Redesigning a minibinder for the UPF0260 protein CBR65_06545

The target is the UPF0260 protein CBR65_06545, from Pseudomonadota.

Target sequence: MAAQVFWRAKTLQEMTPVEWESLCDGCGKCCLHKLEDEDTGDVFYTSVACEYLDHERCQCKAYDHRQMLVPGCVVLTPDSVKDTYWLPDTCAYRLIDEGLPLFDWHPLVSGDPQSVHKAGMSVAGKVVAESAVAEEDLEDYVIRWV

Starting minibinder: QFERVFRRALARARRARSAEDFLQSLRLLAGRRIVNGAPPPSEEERRRRERSREERERLRERLLRRVLAALQ

Predicted starting complex, target first:
Amino acid sequence: MAAQVFWRAKTLQEMTPVEWESLCDGCGKCCLHKLEDEDTGDVFYTSVACEYLDHERCQCKAYDHRQMLVPGCVVLTPDSVKDTYWLPDTCAYRLIDEGLPLFDWHPLVSGDPQSVHKAGMSVAGKVVAESAVAEEDLEDYVIRWV
Amino acid sequence: QFERVFRRALARARRARSAEDFLQSLRLLAGRRIVNGAPPPSEEERRRRERSREERERLRERLLRRVLAALQ
Repeated sequence: MAAQVFWRAKTLQEMTPVEWESLCDGCGKCCLHKLEDEDTGDVFYTSVACEYLDHERCQCKAYDHRQMLVPGCVVLTPDSVKDTYWLPDTCAYRLIDEGLPLFDWHPLVSGDPQSVHKAGMSVAGKVVAESAVAEEDLEDYVIRWV
Repeated sequence: QFERVFRRALARARRARSAEDFLQSLRLLAGRRIVNGAPPPSEEERRRRERSREERERLRERLLRRVLAALQ
């Protein structure tokens, strides 16, 4: 008997809150400051992270209060994923919305919550805190490894 | 204000791994929006970008000329 995993069997709208939260691979990329080129619309990530991101665990230190503490923090919903144009190409929410499979290093696939870090796909150890960087200096921190 | 941006552009030119990297950084210095969770640009923001497009182009051209002169 071939049991189908929930992320292949369900649309994002059909998922329970627990299933929804489990889709996050823990990469930490959404907590990076991002710059949009006003002429092209292209989005560039920086190595500058939200001050509430745990740099080693790639977890928000204030997850339950993130919108109060960080007004620009987005909370993804099944309805907002396609409008969240800056999502990384590796983000599970984007992949599933596009009908694509999860990567082998995704924790749901590997069974290892550390596999995103072991595969080098997280921001762990690669970022600087936003408190250390003036907003006008963000262009100096644009990265290519995202 | 221009001199500060010029010094940043010059420092990046000296550190750039390629001409493409430098030109992209120059574009961002002239016109960028921080998108930390923001929705797509509003109609008002799009109009603002349209109105300032020529100014951004002039700034980019001026920065490029000054940087190239400084690297000679």

Every structure and every effect on binding described here comes from computation, not from experiment.

1. With R27M+I34K, predicted binding is weaker than for the starting design, which serves as the reference. The binder's Arg27, on helix 2, forms a salt bridge with the target's Asp37, whereas methionine hardly reaches it. On the binder's strand, Lys34 keeps isoleucine's packing against target Glu135 and Leu138, adding a salt bridge to Glu135 and a hydrogen bond to target His33. Either the lost bridge or a charge beside Leu138 could outweigh those gains.

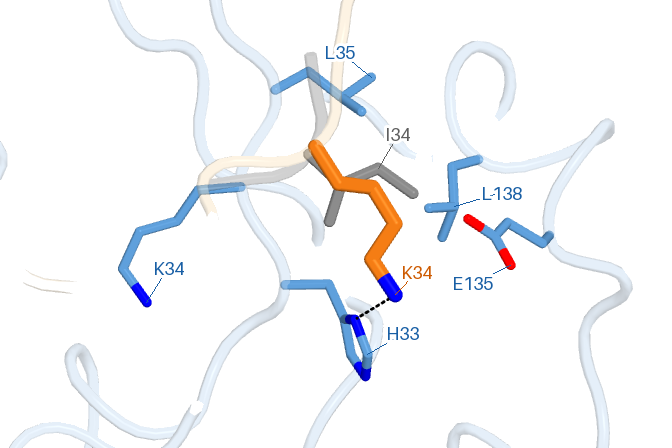
I34K with target His33, Lys34, Leu35, Glu135 and Leu138; in the close-ups, the old side chain is gray, the new one orange and the target's residues blue. In every panel, a dashed line is a polar contact in that particular model; only those that persist from model to model count as bonds in the text.

2. I34E+P40F+R53N+R56N scores far below the reference. The model cannot place this variant with confidence, so only the old contacts are informative. The binder's Arg53 and Arg56, on helix 3, pair with an acidic target loop at Glu38 and Asp39, and its Pro40 rests on target Tyr85. Removing two positive charges while putting a negative one near target Glu135 plausibly suits this acidic surface poorly.

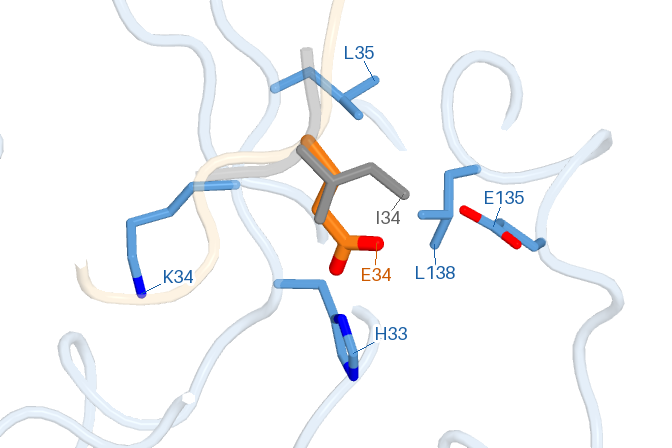
I34E, shown with target His33, Lys34, Leu35, Glu135 and Leu138.

3. Computed binding goes down with R17Y+R27H+G31N. In the binder, Tyr17 removes a positive charge near the target's Arg144, and Asn31 adds hydrogen bonds to target Asp37 and Asp39 while keeping glycine's backbone bond to Glu38. Both look helpful, but the shorter, mostly neutral His27 gives up the salt bridge to Asp37. That loss, shared with round 1, is a likely contributor.

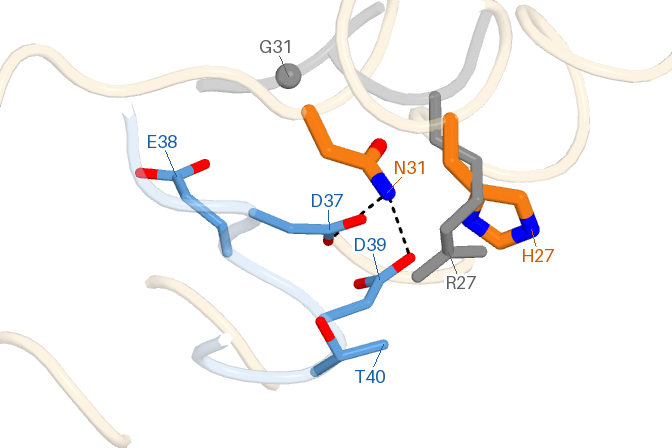
G31N and R27H beside target Asp37, Glu38, Asp39 and Thr40.

4. Q24I+P39G improves predicted binding and becomes the reference. On binder helix 2, Gln24 hydrogen-bonds to the target's Asp37 and lies against its Phe44; isoleucine keeps only the packing, and may be a better partner for an aromatic ring. The binder's loop position 39 only grazes the target either way, though glycine allows more flexibility. Elsewhere, binder Glu20 gains a salt bridge to target Arg144, while binder Asn36 loses its hold on target His33 and Lys34.

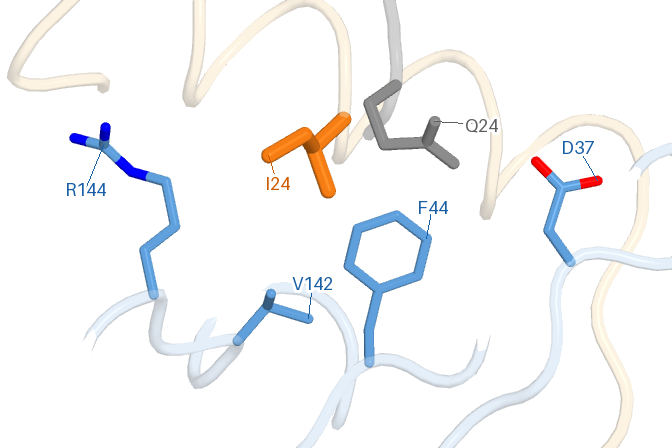
Q24I among target Asp37, Phe44, Val142 and Arg144.

5. The variant R33Y+A38I is far less likely to bind, by the model. Tyrosine preserves the backbone pairing of the binder's Arg33 with target Glu36, but loses the salt bridge to that residue and the hydrogen bond to target Tyr85. In the binder's loop, Ala38 sits against target Val74 and Thr84, while the bulkier isoleucine reaches Cys30, Val74, Leu76 and Leu87. The extra hydrophobic contact apparently fails to compensate, or may itself displace the loop.

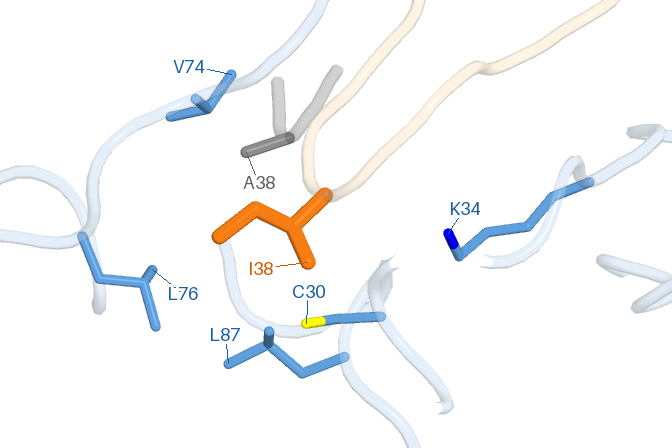
A38I with target Cys30, Lys34, Val74, Leu76 and Leu87, the old binder laid onto the new pose.

6. Predicted binding is reduced by R33E+G37P+R56H. Binder Glu33 retains just the backbone bond to the target's Glu36, now setting acid beside acid. Binder Pro37, which has no backbone NH, loses glycine's hydrogen bond to target Trp86. On helix 3, His56 still touches target Glu38 and Asp39, but offers a hydrogen bond in place of arginine's salt bridges. Any of the three could be responsible.

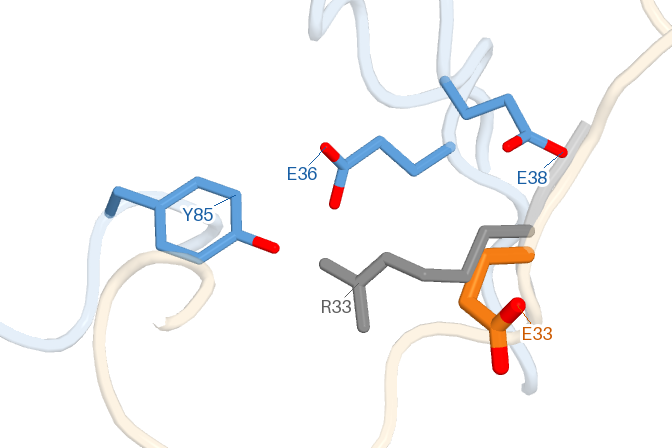
R33E next to target Glu36, Glu38 and Tyr85.

7. For R27L+G37A, computed binding drops sharply. In the reference, the binder's Arg27 bridges to target Asp37 and Asp42, hydrogen-bonds to Thr40 and lies against Phe44. Leucine merely leans on Asp37, with no charge to offer it. Since binder Ala37 keeps the backbone bond to target Trp86, the missing arginine is the likelier cause.

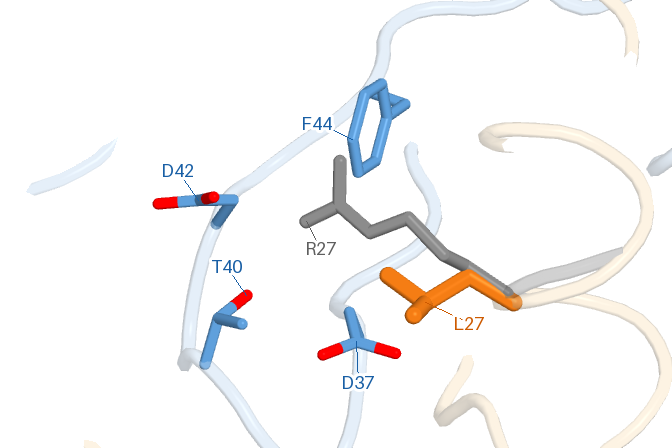
R27L with target Asp37, Thr40, Asp42 and Phe44.

8. R8M+G37H scores below the reference. From binder helix 1, Arg8 reaches an acidic target helix, bonding to the backbone of Glu136 and pairing with Asp137; neutral methionine only brushes Glu136. Binder His37 loses the backbone bond to target Trp86 and makes little contact despite its size. Both substitutions give up polar contacts, and this round cannot separate their costs.

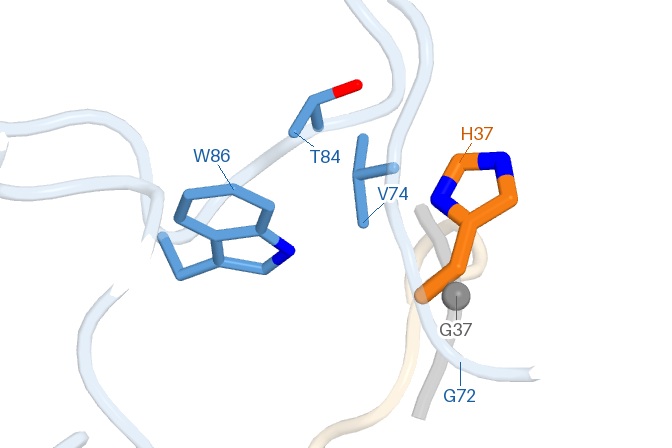
G37H near target Gly72, Val74, Thr84 and Trp86.

9. Predicted binding is stronger with R12M+A19I+S25F+G37A, and this variant takes over as the reference. On binder helix 2, Ser25 has no lasting contact, but phenylalanine spans the gap to pack against target Glu139 and Asp140. Binder Met12 gives up arginine's salt bridge to Asp140, which binder Arg8 picks up. Binder position 19 stays off the interface, and Ala37 loses the bond to target Trp86. The ring's added packing is an appealing explanation, though it is not tested alone.

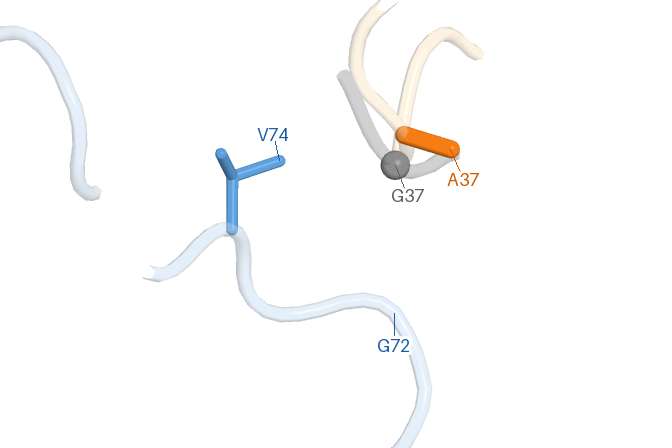
G37A alongside target Gly72 and Val74.

10. F25H+N36G+E45L makes predicted binding much weaker. Binder His25 trades phenylalanine's packing for a hydrogen bond to the backbone of target Glu139. In the binder's loop, Gly36 loses asparagine's contact with target Gly72, while on helix 3 Leu45 removes a negative charge near target Glu38. That relief should help, so suspicion falls on the lost packing or a looser loop.

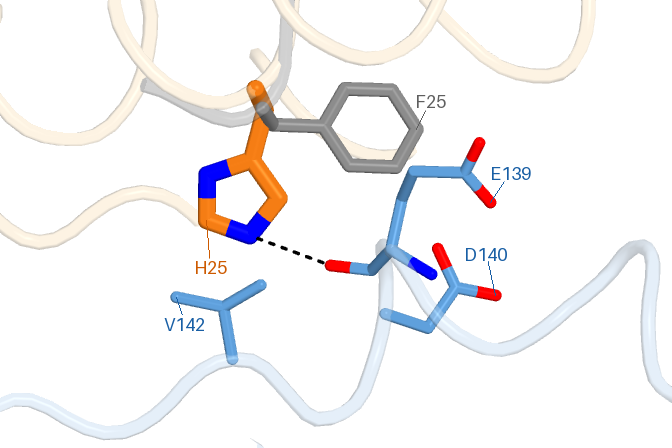
F25H with target Glu139, Asp140 and Val142.

11. I24L+E45Q is less likely to bind than the reference, according to the model. Binder Leu24 packs on the target's Phe44 as isoleucine does, and binder Gln45 removes the like charge near target Glu38. These direct contacts do not explain the decline. Small shifts may matter, since salt bridges from binder Glu20 to target Arg144 and from binder Arg56 to Glu38 disappear.

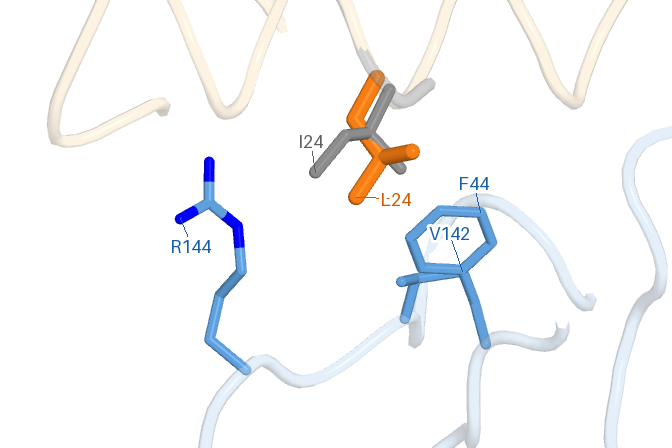
I24L beside target Phe44, Val142 and Arg144.

12. Computed binding falls a long way with L28P+L29A+R49I+R56E. No reliable arrangement of the complex emerges. In the reference, the binder's Leu28 nestles against target Leu35, Asp37 and Phe44, while its Leu29 is marginal; proline at 28 probably disrupts helix 2. The variant also removes binder Arg49's salt bridge to target Glu36 and reverses the charge at position 56, which faces target Glu38 and Asp39.

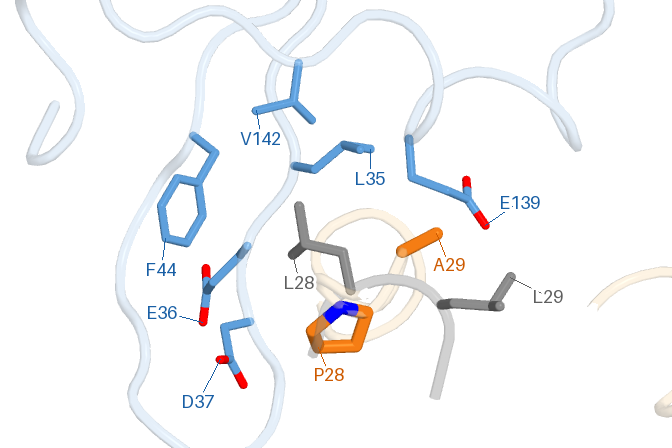
L28P and L29A with target Leu35, Glu36, Asp37, Phe44, Glu139 and Val142, the variant laid onto the earlier design's pose.

13. R8L+E20D+R33H+P41G lands far below the reference in predicted binding. Here too the complex is too uncertain to read. The variant removes binder Arg8, paired with target Glu139 and Asp140, and binder Arg33, paired with target Glu36. It also shortens binder Glu20, a partner of target Arg144, and replaces the peripheral Pro41. The arginine losses fit rounds 5, 6 and 8, but the damage cannot be apportioned.

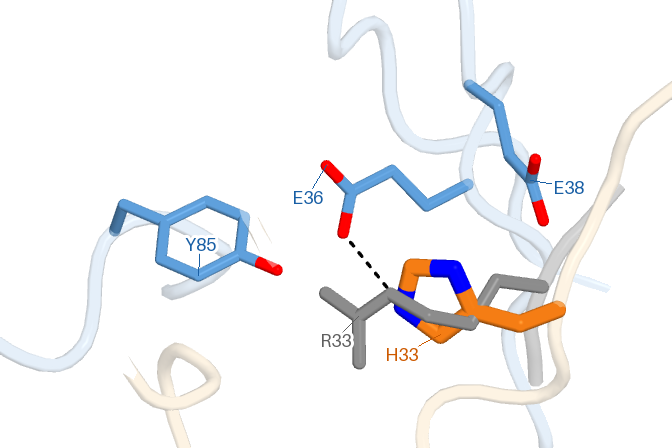
R33H, shown with target Glu36, Glu38 and Tyr85.

14. With R17P+E54P+E61R, computed binding goes up, and the variant becomes the reference. Binder position 17 lies in a loop and positions 54 and 61 in helix 3, none with a steady target contact before or after. Binder Arg27 even loses its contacts with target Thr40, Asp42 and Phe44. The interface does not account for the gain; a change in the binder's shape, or its more positive net charge, might.

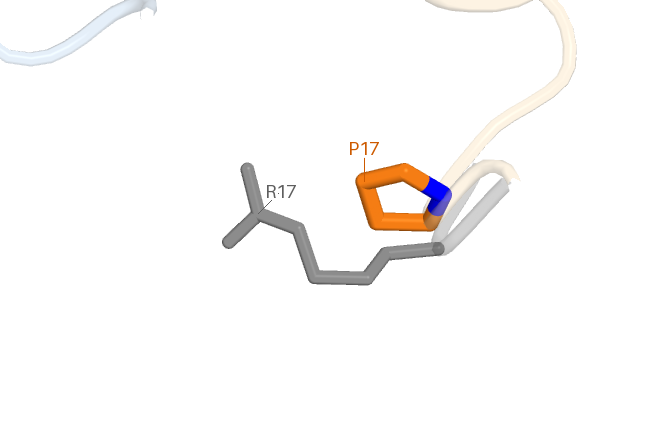
R17P, with no target residue close enough to be drawn.

15. Predicted binding is greatly reduced by F25L+I34V+R60M. Binder Leu25 touches target Val142 instead of covering Glu139 and Asp140 as phenylalanine does. Binder Val34, one carbon smaller than isoleucine, keeps target Glu135 but no longer packs on Leu138. On helix 3, Met60 loses arginine's salt bridge to target Asp39. Together with round 10, this suggests that the phenylalanine matters, although other losses accompany it both times.

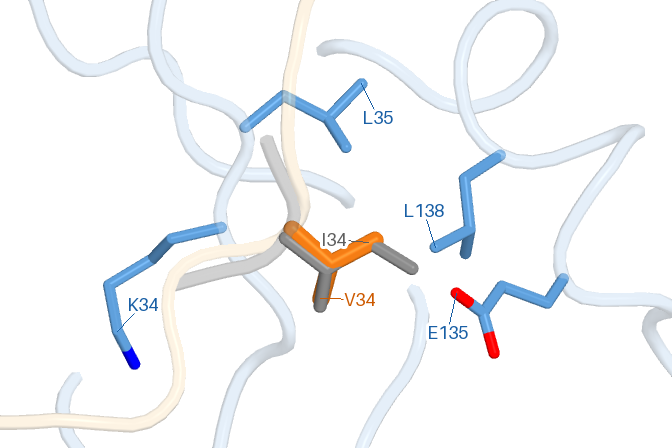
I34V among target Lys34, Leu35, Glu135 and Leu138.

16. L23A+S52G leaves predicted binding about the same, so the reference stays. Neither binder position, on helices 2 and 3 respectively, engages the target before or after. Binder Arg27 regains target Thr40, Asp42 and Phe44, while binder Pro40 slips off target Tyr85. Taken with round 14, this suggests that those extra Arg27 contacts are dispensable.

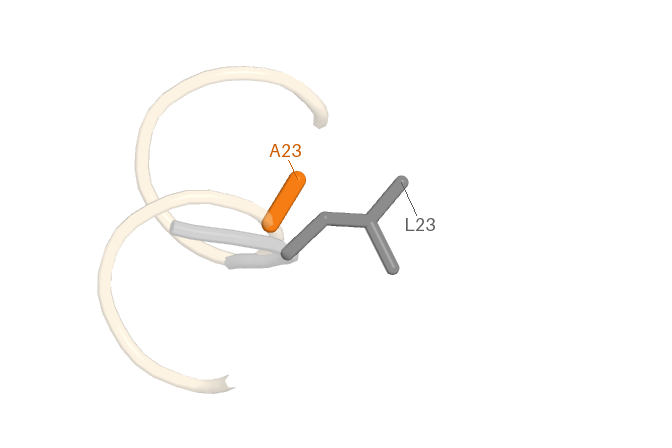
L23A, with no target residue near enough to appear.

17. R27Y+R56L scores below the reference. Binder Tyr27 scarcely meets the target's Asp37, and binder Leu56 only skims Asp39, losing arginine's salt bridges to it and to Glu38. Binder Arg60 also loses its bridge to Asp39. The likely lesson is that uncharged bulk cannot stand in for arginine along this acidic stretch.

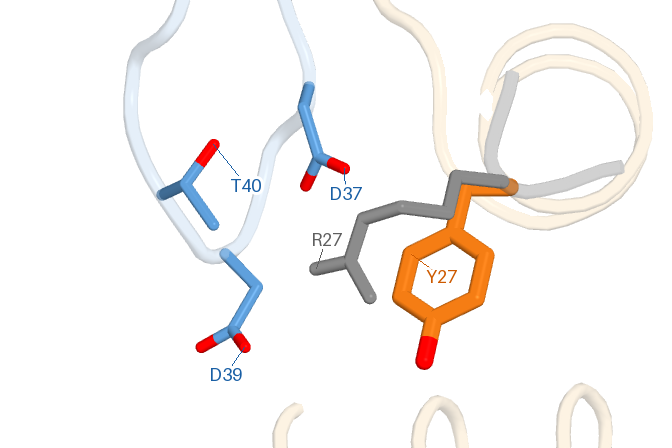
R27Y near target Asp37, Asp39 and Thr40.

The best design is the one from round 14, carrying R12M+R17P+A19I+Q24I+S25F+G37A+P39G+E54P+E61R. It scores far above the starting design, and its interface is modelled with confidence.

Final sequence: QFERVFRRALAMARRAPSIEDFLIFLRLLAGRRIVNAAGPPSEEERRRRERSRPERERLRRRLLRRVLAALQ

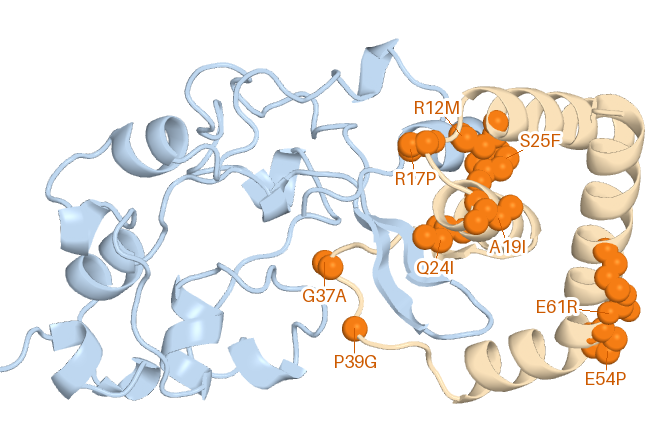
The whole final complex, with the target in pale blue, the binder in pale orange and the side chains that differ from the start as orange spheres.

The predictions favor a binder that meets this target's acids with arginines. Binder Arg27 pairs with target Asp37, and Arg33 with Glu36. From helix 3, Arg48, Arg49, Arg53, Arg56 and Arg60 line target Glu36, Glu38 and Asp39, while Arg4, Arg8 and Arg32 serve the target helix bearing Asp137, Glu139 and Asp140. The target's Arg144 takes the opposite charge, supplied by binder Glu20 and Asp21.

Between these charges, the model prefers well-fitted hydrophobic side chains: binder Ile24 and Leu28 on target Phe44, Phe25 across Glu139 and Asp140, and Ile34 against Glu135 and Leu138. Binder Gly31, Arg33 and Val35 pair backbone to backbone with target Glu38, Glu36 and Lys34, and a small residue at binder position 37 fits beside target Gly72.

The predictions argue against replacing the binder's arginines at 8, 27, 33 and 56, shrinking Phe25 or Ile34, adding charge at 34, or putting proline at 28. Because every round combines substitutions, these preferences are inferred from patterns, and no single residue's contribution is isolated.